The target is SecB, a preprotein translocase subunit from a Synergistaceae bacterium. Its site combines a patch of beta strands with neighboring helix and loop residues, including a stretch near the C-terminus. The binder is a nanobody. All structures here are models, and the changes in binding are computed from them without any experimental test.

Target sequence: MTKRIVAGNLPLKICSRFFEKTCVSIIPPAGDIGEENGVFLPESFNVAFHIGKVKDMPKCWDCSVSIQSLPRGDNKPLTLEYEVVAGGRFMNEDPAEETDDIILRIQVTASSVLIGMIREHIAAVTSGSPIGTHYIPPIQIAIKDEPKSKEKNAKDSKPKSIRKSTVKNTK

Starting nanobody: QVQLVESGGGLVQPGRSLRLSCAASGYDYDSYNAAWYRQAPGKQRELVASIYVGNTTDYADSVKGRFTISRDNGKNTVYLQMNSLKPEDTAVYYCNVPFRNYWGQGTQVTVSS

Folding the sequences together gives this model.
Amino acid sequence: MTKRIVAGNLPLKICSRFFEKTCVSIIPPAGDIGEENGVFLPESFNVAFHIGKVKDMPKCWDCSVSIQSLPRGDNKPLTLEYEVVAGGRFMNEDPAEETDDIILRIQVTASSVLIGMIREHIAAVTSGSPIGTHYIPPIQIAIKDEPKSKEKNAKDSKPKSIRKSTVKNTK
Amino acid sequence: QVQLVESGGGLVQPGRSLRLSCAASGYDYDSYNAAWYRQAPGKQRELVASIYVGNTTDYADSVKGRFTISRDNGKNTVYLQMNSLKPEDTAVYYCNVPFRNYWGQGTQVTVSS
Repeated sequence: MTKRIVAGNLPLKICSRFFEKTCVSIIPPAGDIGEENGVFLPESFNVAFHIGKVKDMPKCWDCSVSIQSLPRGDNKPLTLEYEVVAGGRFMNEDPAEETDDIILRIQVTASSVLIGMIREHIAAVTSGSPIGTHYIPPIQIAIKDEPKSKEKNAKDSKPKSIRKSTVKNTK
Repeated sequence: QVQLVESGGGLVQPGRSLRLSCAASGYDYDSYNAAWYRQAPGKQRELVASIYVGNTTDYADSVKGRFTISRDNGKNTVYLQMNSLKPEDTAVYYCNVPFRNYWGQGTQVTVSS
């Protein structure tokens, strides 16, 4: 049998999309104003996801994605810094009950839309800058296994305010 | 107008338990991601526990196995069950909804002999 990709059958309506926060800063490194080789781009960024079921509206979900540049490992001051948050309202038009698996698929699909919005937004904002147009790399959304009732396991994990994934930029 | 109200704090002896509640009003979601933070005097606010839609949870290492975050689907309320309390758990505990960065006013937990 040959595997192939197809368009899925999740009938998710986009009711709204918007940016909640746009912070993009382009500054020359300290002491390097006017120097051509003083460009220091982010090497990584955090991605955080949110989902909420809208009160008293069946099958209606609000989703958001936050993407934030991180300091460089070499401690050079960033030429480009960003924090962008996009949100949207999505309605599932499938009459079937929403299982946990379906809710995850809704979040992945909605988050993919929002990530694309953020990528193009950063590109648009940076396109007129001295560093030129910047695109964040593709982001694969992975599903992490749910913890069982055993809560005492991970040693080095530290909860964050929201699920965050560090993505490395490659140039 | 969104309000998060924490309750259930108090003064307890080491080894005892408390259950904190966070009630949300004016927040138009039946299910959402939520978290508990704490801040001891003179220290930075730290994340204690998170709960996500679908009821996946995460905990700080210092409370893992002793604290449990949970939610009541019908009451728009998030809970923190704190067992085996230690003096180092003494702090103001805050409820947080990361979407739109809402915070409650906090509830004091004091664990003292």

Residues are numbered sequentially along each chain, not by an antibody scheme. Every edit is in the binder, and each mutant is made from, and compared with, the best design so far.

In CDR1, Y29 lies against target G52, K53, V54 and D62 and hydrogen-bonds to D62, while A35 has no stable contact. What do Y29->A and A35->Y do together?

Computed binding goes down, and the mutant cannot be placed reliably on the target. Losing the well-connected tyrosine is a plausible cause, though new bulk at position 35 could also contribute.

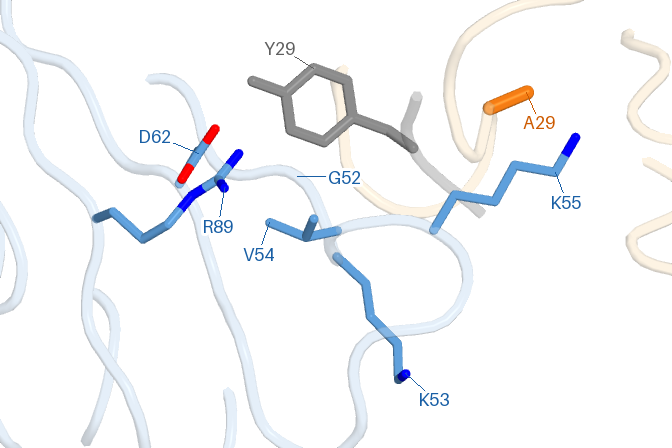
Y29->A is overlaid on the earlier pose, with the old side chain gray, the new one orange and target residues, including K53, V54 and D62, blue. Throughout, dashed lines are the polar contacts of just the one model drawn; a bond that most other predictions lack is treated as absent in the text.

Binder Y32 only grazes target I51 and G52. What follows from Y32->Q?

The edit lowers computed binding and leaves the pose uncertain. Such faint contacts do not explain this; the ring may help shape CDR1.

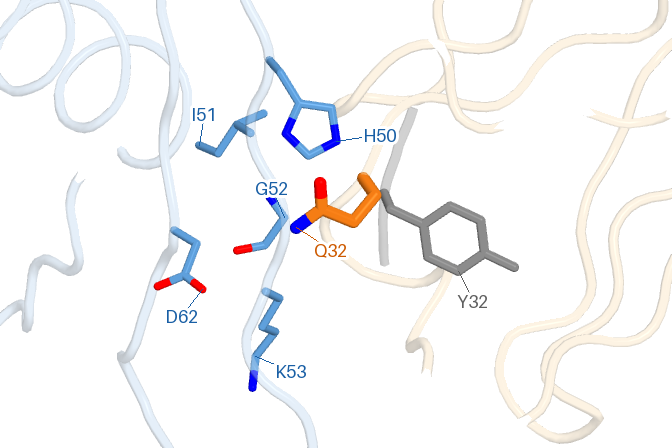
Y32->Q is overlaid on the earlier pose near target H50, I51 and G52.

G54 in CDR2 brushes target D100, and F99 in CDR3 rests against target H50 and S64. How does G54->Y with F99->L fare?

Computed binding falls, with no dependable pose. A turn that suits glycine may not accept tyrosine, but the two effects cannot be separated. The starting design stays.

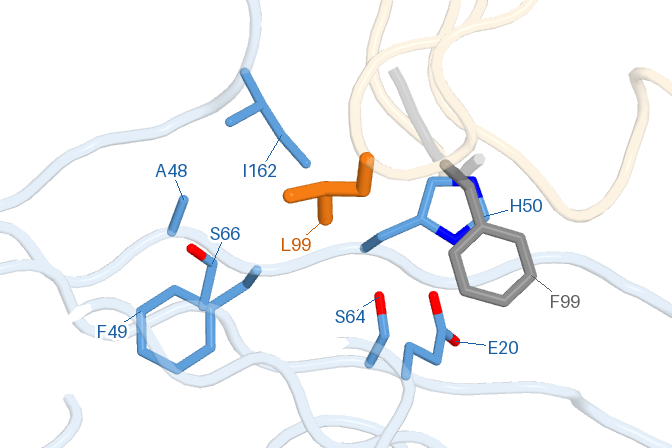
F99->L is overlaid on the earlier pose beside target H50 and S64.

Y52 in CDR2 leans on target I162 and R163. What happens with Y52->L?

Computed binding goes up, and this becomes the best design so far. The pose shifts, bringing L52 against target S161. Binder L47 now meets target I162, binder S50 hydrogen-bonds to S161, and binder D58 bonds to the backbone of target K160. The gain may owe more to this resettling along the C-terminal loop than to leucine itself.

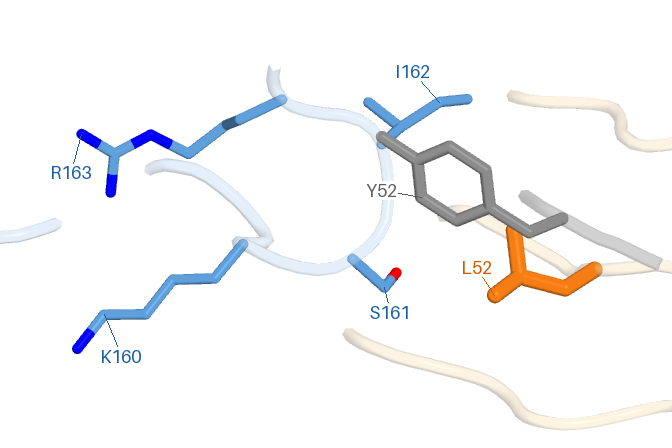
Y52->L is shown with target K160, S161, I162 and R163.

V53 in CDR2 sits against target I51 and W61. What is the effect of V53->S?

Computed binding drops sharply, and the model finds no convincing placement. These greasy target side chains probably need a nonpolar partner, which small, polar serine cannot supply.

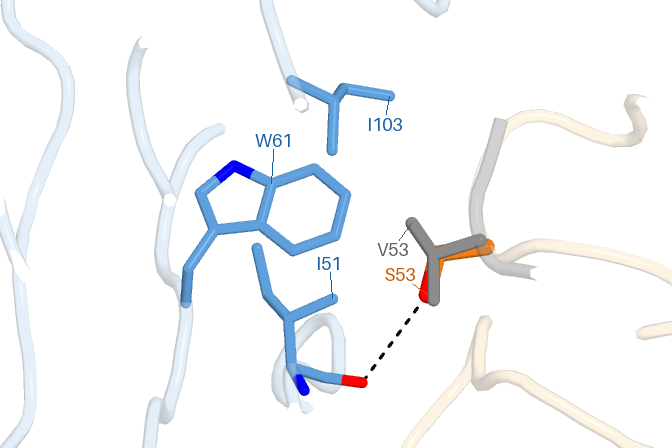
V53->S is shown with target I51, W61 and I103.

S31 in CDR1 shares a backbone hydrogen bond with target K53. What does S31->Y do?

It brings a large rise in computed binding and is carried forward. The backbone bond remains, the ring lies against target K53 and W61, and binder N55 gains a hydrogen bond to target D100. Tyrosine likely covers nonpolar surface on the lysine stem and tryptophan ring that serine cannot reach.

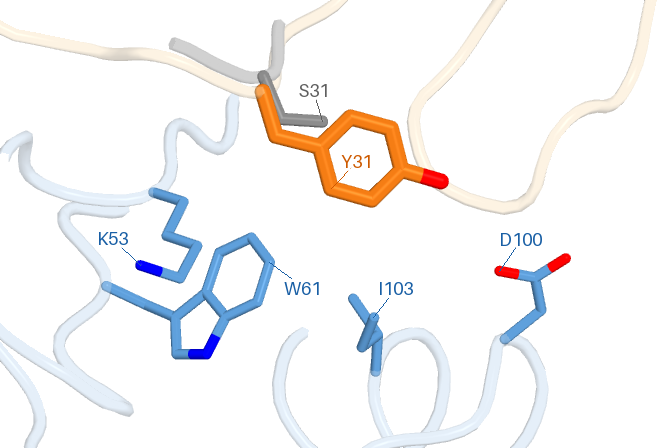
S31->Y is shown with target K53, W61 and D100.

Binder Y31 now touches both target K53 and W61. How does Y31->W compare?

Computed binding goes down steeply. Tryptophan keeps the backbone bond and side-chain contact with K53 but loses W61, suggesting that the larger ring fits this spot less well.

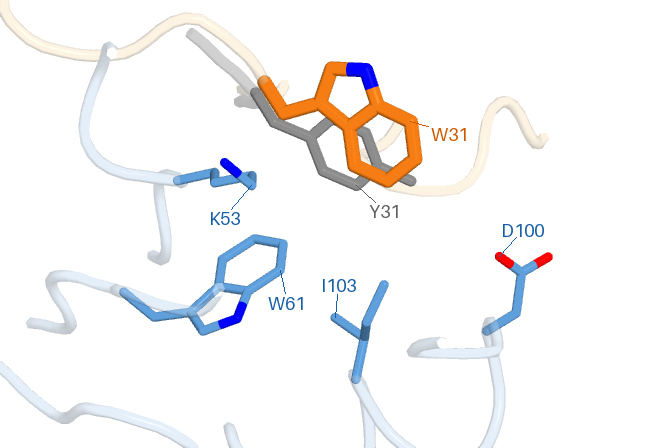
Y31->W is shown beside target K53, W61 and I103.

And Y31->F, which removes only the hydroxyl from the ring touching target K53 and W61?

Again the fall in computed binding is large. Phenylalanine retains the backbone bond and W61 but no longer rests against K53, and the bond from binder N55 to target D100 disappears. The hydroxyl may help orient the ring or suit its partly polar surroundings. Y31 stays.

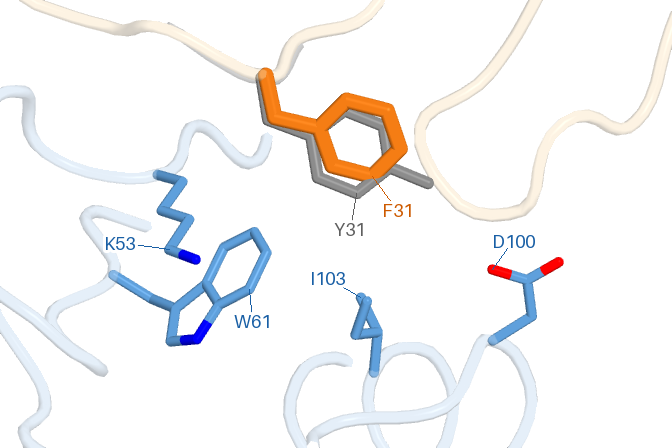
Y31->F is shown beside target K53, W61 and D100.

In the best design so far, L52 touches target I162, and F99 touches target H50 and S64. What comes of pairing the reversal L52->Y with F99->L?

Computed binding rises, and both edits are kept. Y52 lies along target R163 and hydrogen-bonds to its backbone, while L99 meets target H50 and D62. Binder N33 gains a hydrogen bond to H50, binder T56 gains one to R163, and binder P98 settles against H50, although binder N55 loses target D100.

Each of these residues has appeared in a less favored design, so context seems to matter. Perhaps, with Y31 present, the smaller leucine allows a fit around H50 in which Y52 can reach the target backbone. Neither edit can be credited alone.

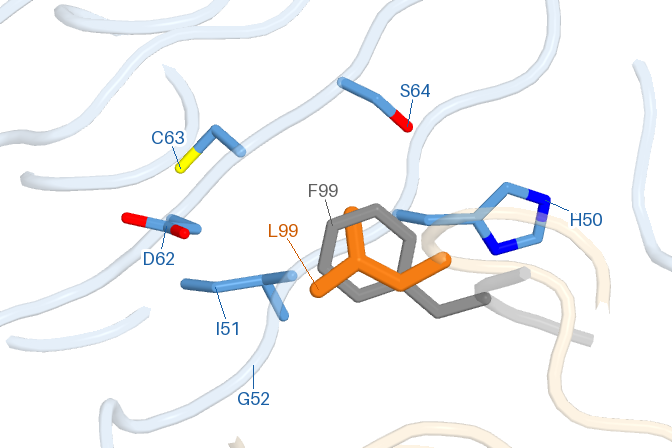
F99->L is shown with target H50, D62 and S64.

Binder A35 lightly touches target I162, and binder Y59 has no lasting contact. What results from A35->S with Y59->V?

Down goes computed binding. Neither new residue holds a contact, but the pose shifts: binder Y31 leaves target W61, and binder L47 leaves target K160 and S161. The effect is probably indirect, through the support these positions give the binding surface.

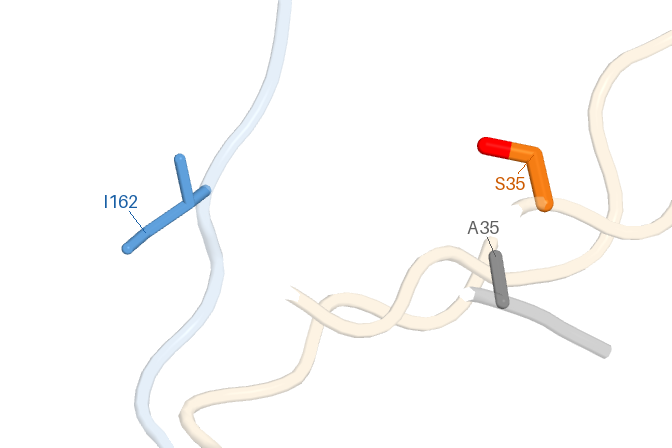
A35->S is shown near target I162.

Binder Y29 still covers target G52, K53 and V54 and bonds to target D62, while binder S50 skims target I162. What about Y29->D with S50->Y?

This mutant has much lower computed binding and no trustworthy pose. Aspartate removes the ring and would put a negative charge near D62, while tyrosine at 50 might crowd I162. Either could be responsible.

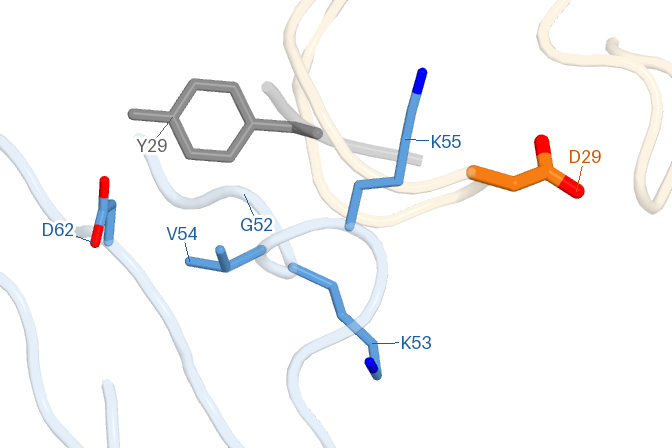
Y29->D is overlaid on the earlier pose among target G52, K53, V54 and D62.

Binder D30 pairs its backbone with that of target K53, and binder T56 hydrogen-bonds to target R163. How do D30->E and T56->K change things?

Computed binding plunges, and the placement becomes unreliable. Lysine beside the positive R163 could replace a hydrogen bond with repulsion, though the longer acid at 30 may share the blame.

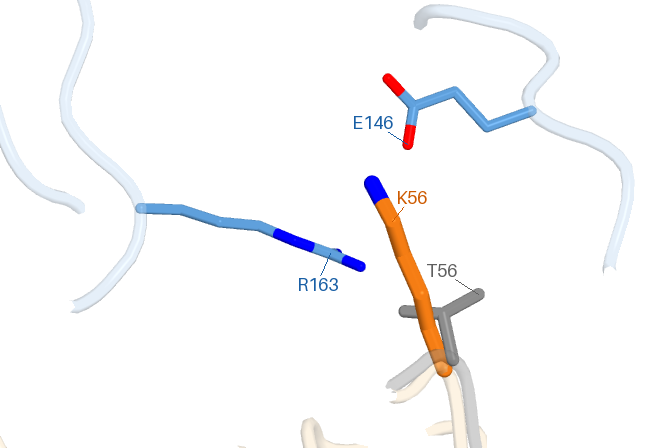
T56->K is overlaid on the earlier pose near target E146 and R163.

Y27 in CDR1 hydrogen-bonds through its backbone to target K55. What does Y27->F bring?

A large loss of computed binding follows, with no settled pose. The contact does not explain it, since phenylalanine has the same backbone. The hydroxyl may help hold CDR1 in shape.

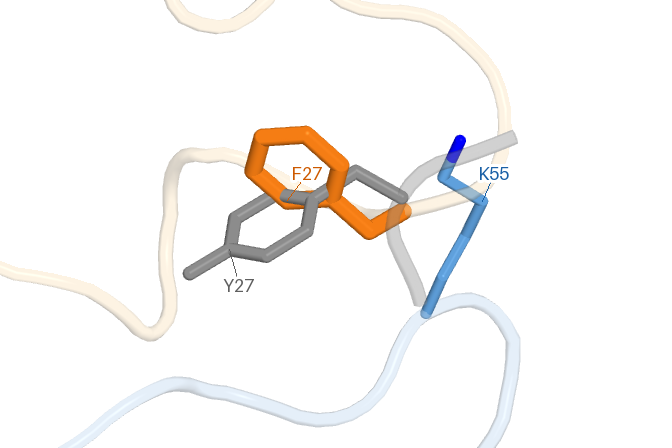
Y27->F is overlaid on the earlier pose next to target K55.

Binder Y52 lies along target R163 and bonds to its backbone. Where does Y52->W lead?

Computed binding declines. Tryptophan touches target I162 and R163, and binder V53 regains target W61, but the bond to the R163 backbone is gone. Binder T56 also loses its bond to R163, and binder L47 parts from target K160 and S161. The added nonpolar contact apparently does not repay these losses.

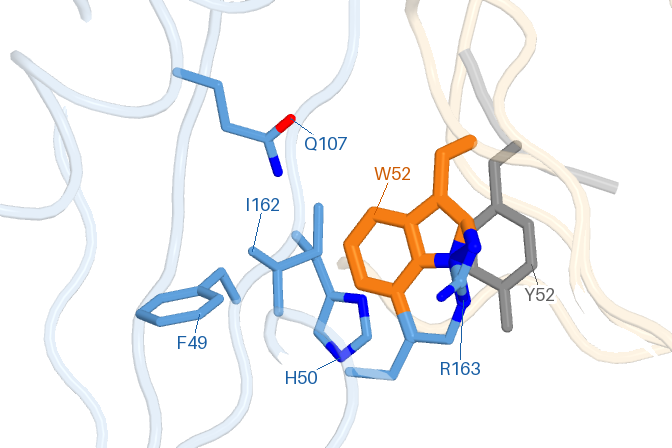
Y52->W is shown with target H50, I162 and R163.

With Y52 and L99 in place, binder Y31 rests on target W61 and keeps its backbone bond to target K53. How does Y31->W fare in this setting?

It lowers computed binding, though less severely than before. Tryptophan preserves both contacts and binder D58 reaches target P159, but binder N33 loses its hydrogen bond to target H50. The bulkier ring may fit only by disturbing its neighbors.

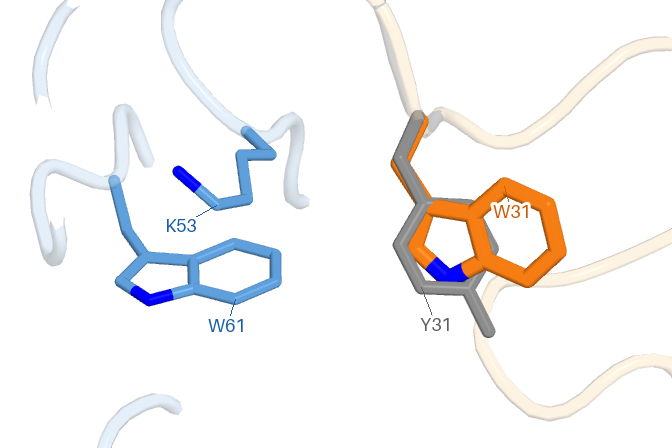
Y31->W is shown with target K53 and W61.

The best design overall carries S31->Y and F99->L, with position 52 back at its original tyrosine. Its computed binding is far above that of the start, and its interface is predicted with confidence.

Final nanobody: QVQLVESGGGLVQPGRSLRLSCAASGYDYDYYNAAWYRQAPGKQRELVASIYVGNTTDYADSVKGRFTISRDNGKNTVYLQMNSLKPEDTAVYYCNVPLRNYWGQGTQVTVSS

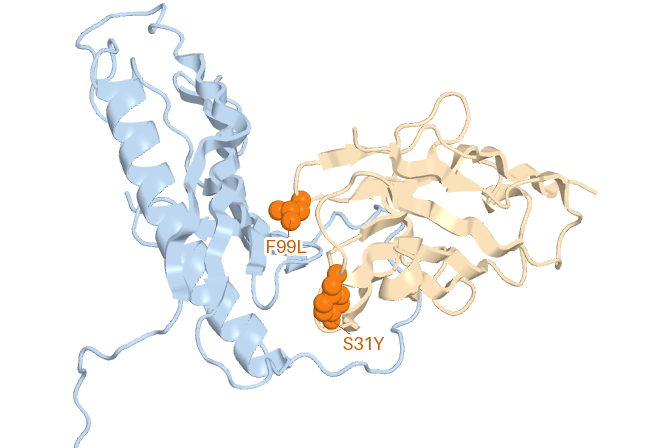
The whole final complex shows the target in pale blue and the binder in pale orange, with side chains that differ from the start as orange spheres.

The predictions favor a binder whose CDR1 backbone, at positions 27, 28, 30 and 31, hydrogen-bonds to target K53 and K55. They favor tyrosine at 29, bonded to target D62, and specifically tyrosine at 31, against target W61. Binder Y27 and Y32 are worth keeping despite their sparse side-chain contacts, and position 53 suits a nonpolar residue facing target I51.

Around target H50, the favored arrangement has a hydrogen bond from binder N33 and nonpolar contact from binder P98 and L99, although leucine is supported only in combination with binder Y31 and Y52. Binder R100 adds a salt bridge to target E20. On the C-terminal loop, framework L47 covers target K160 through I162, while target R163 takes hydrogen bonds from binder Y52 and T56 and a salt bridge from binder D58.

The predictions argue against treating aromatic residues as interchangeable at binder positions 27, 31 and 52, and against serine at 53. Less certainly, because these edits come in pairs, they also discourage removing the ring at 29, placing a positive charge at 56, or adding bulk at 35, 50 or 54.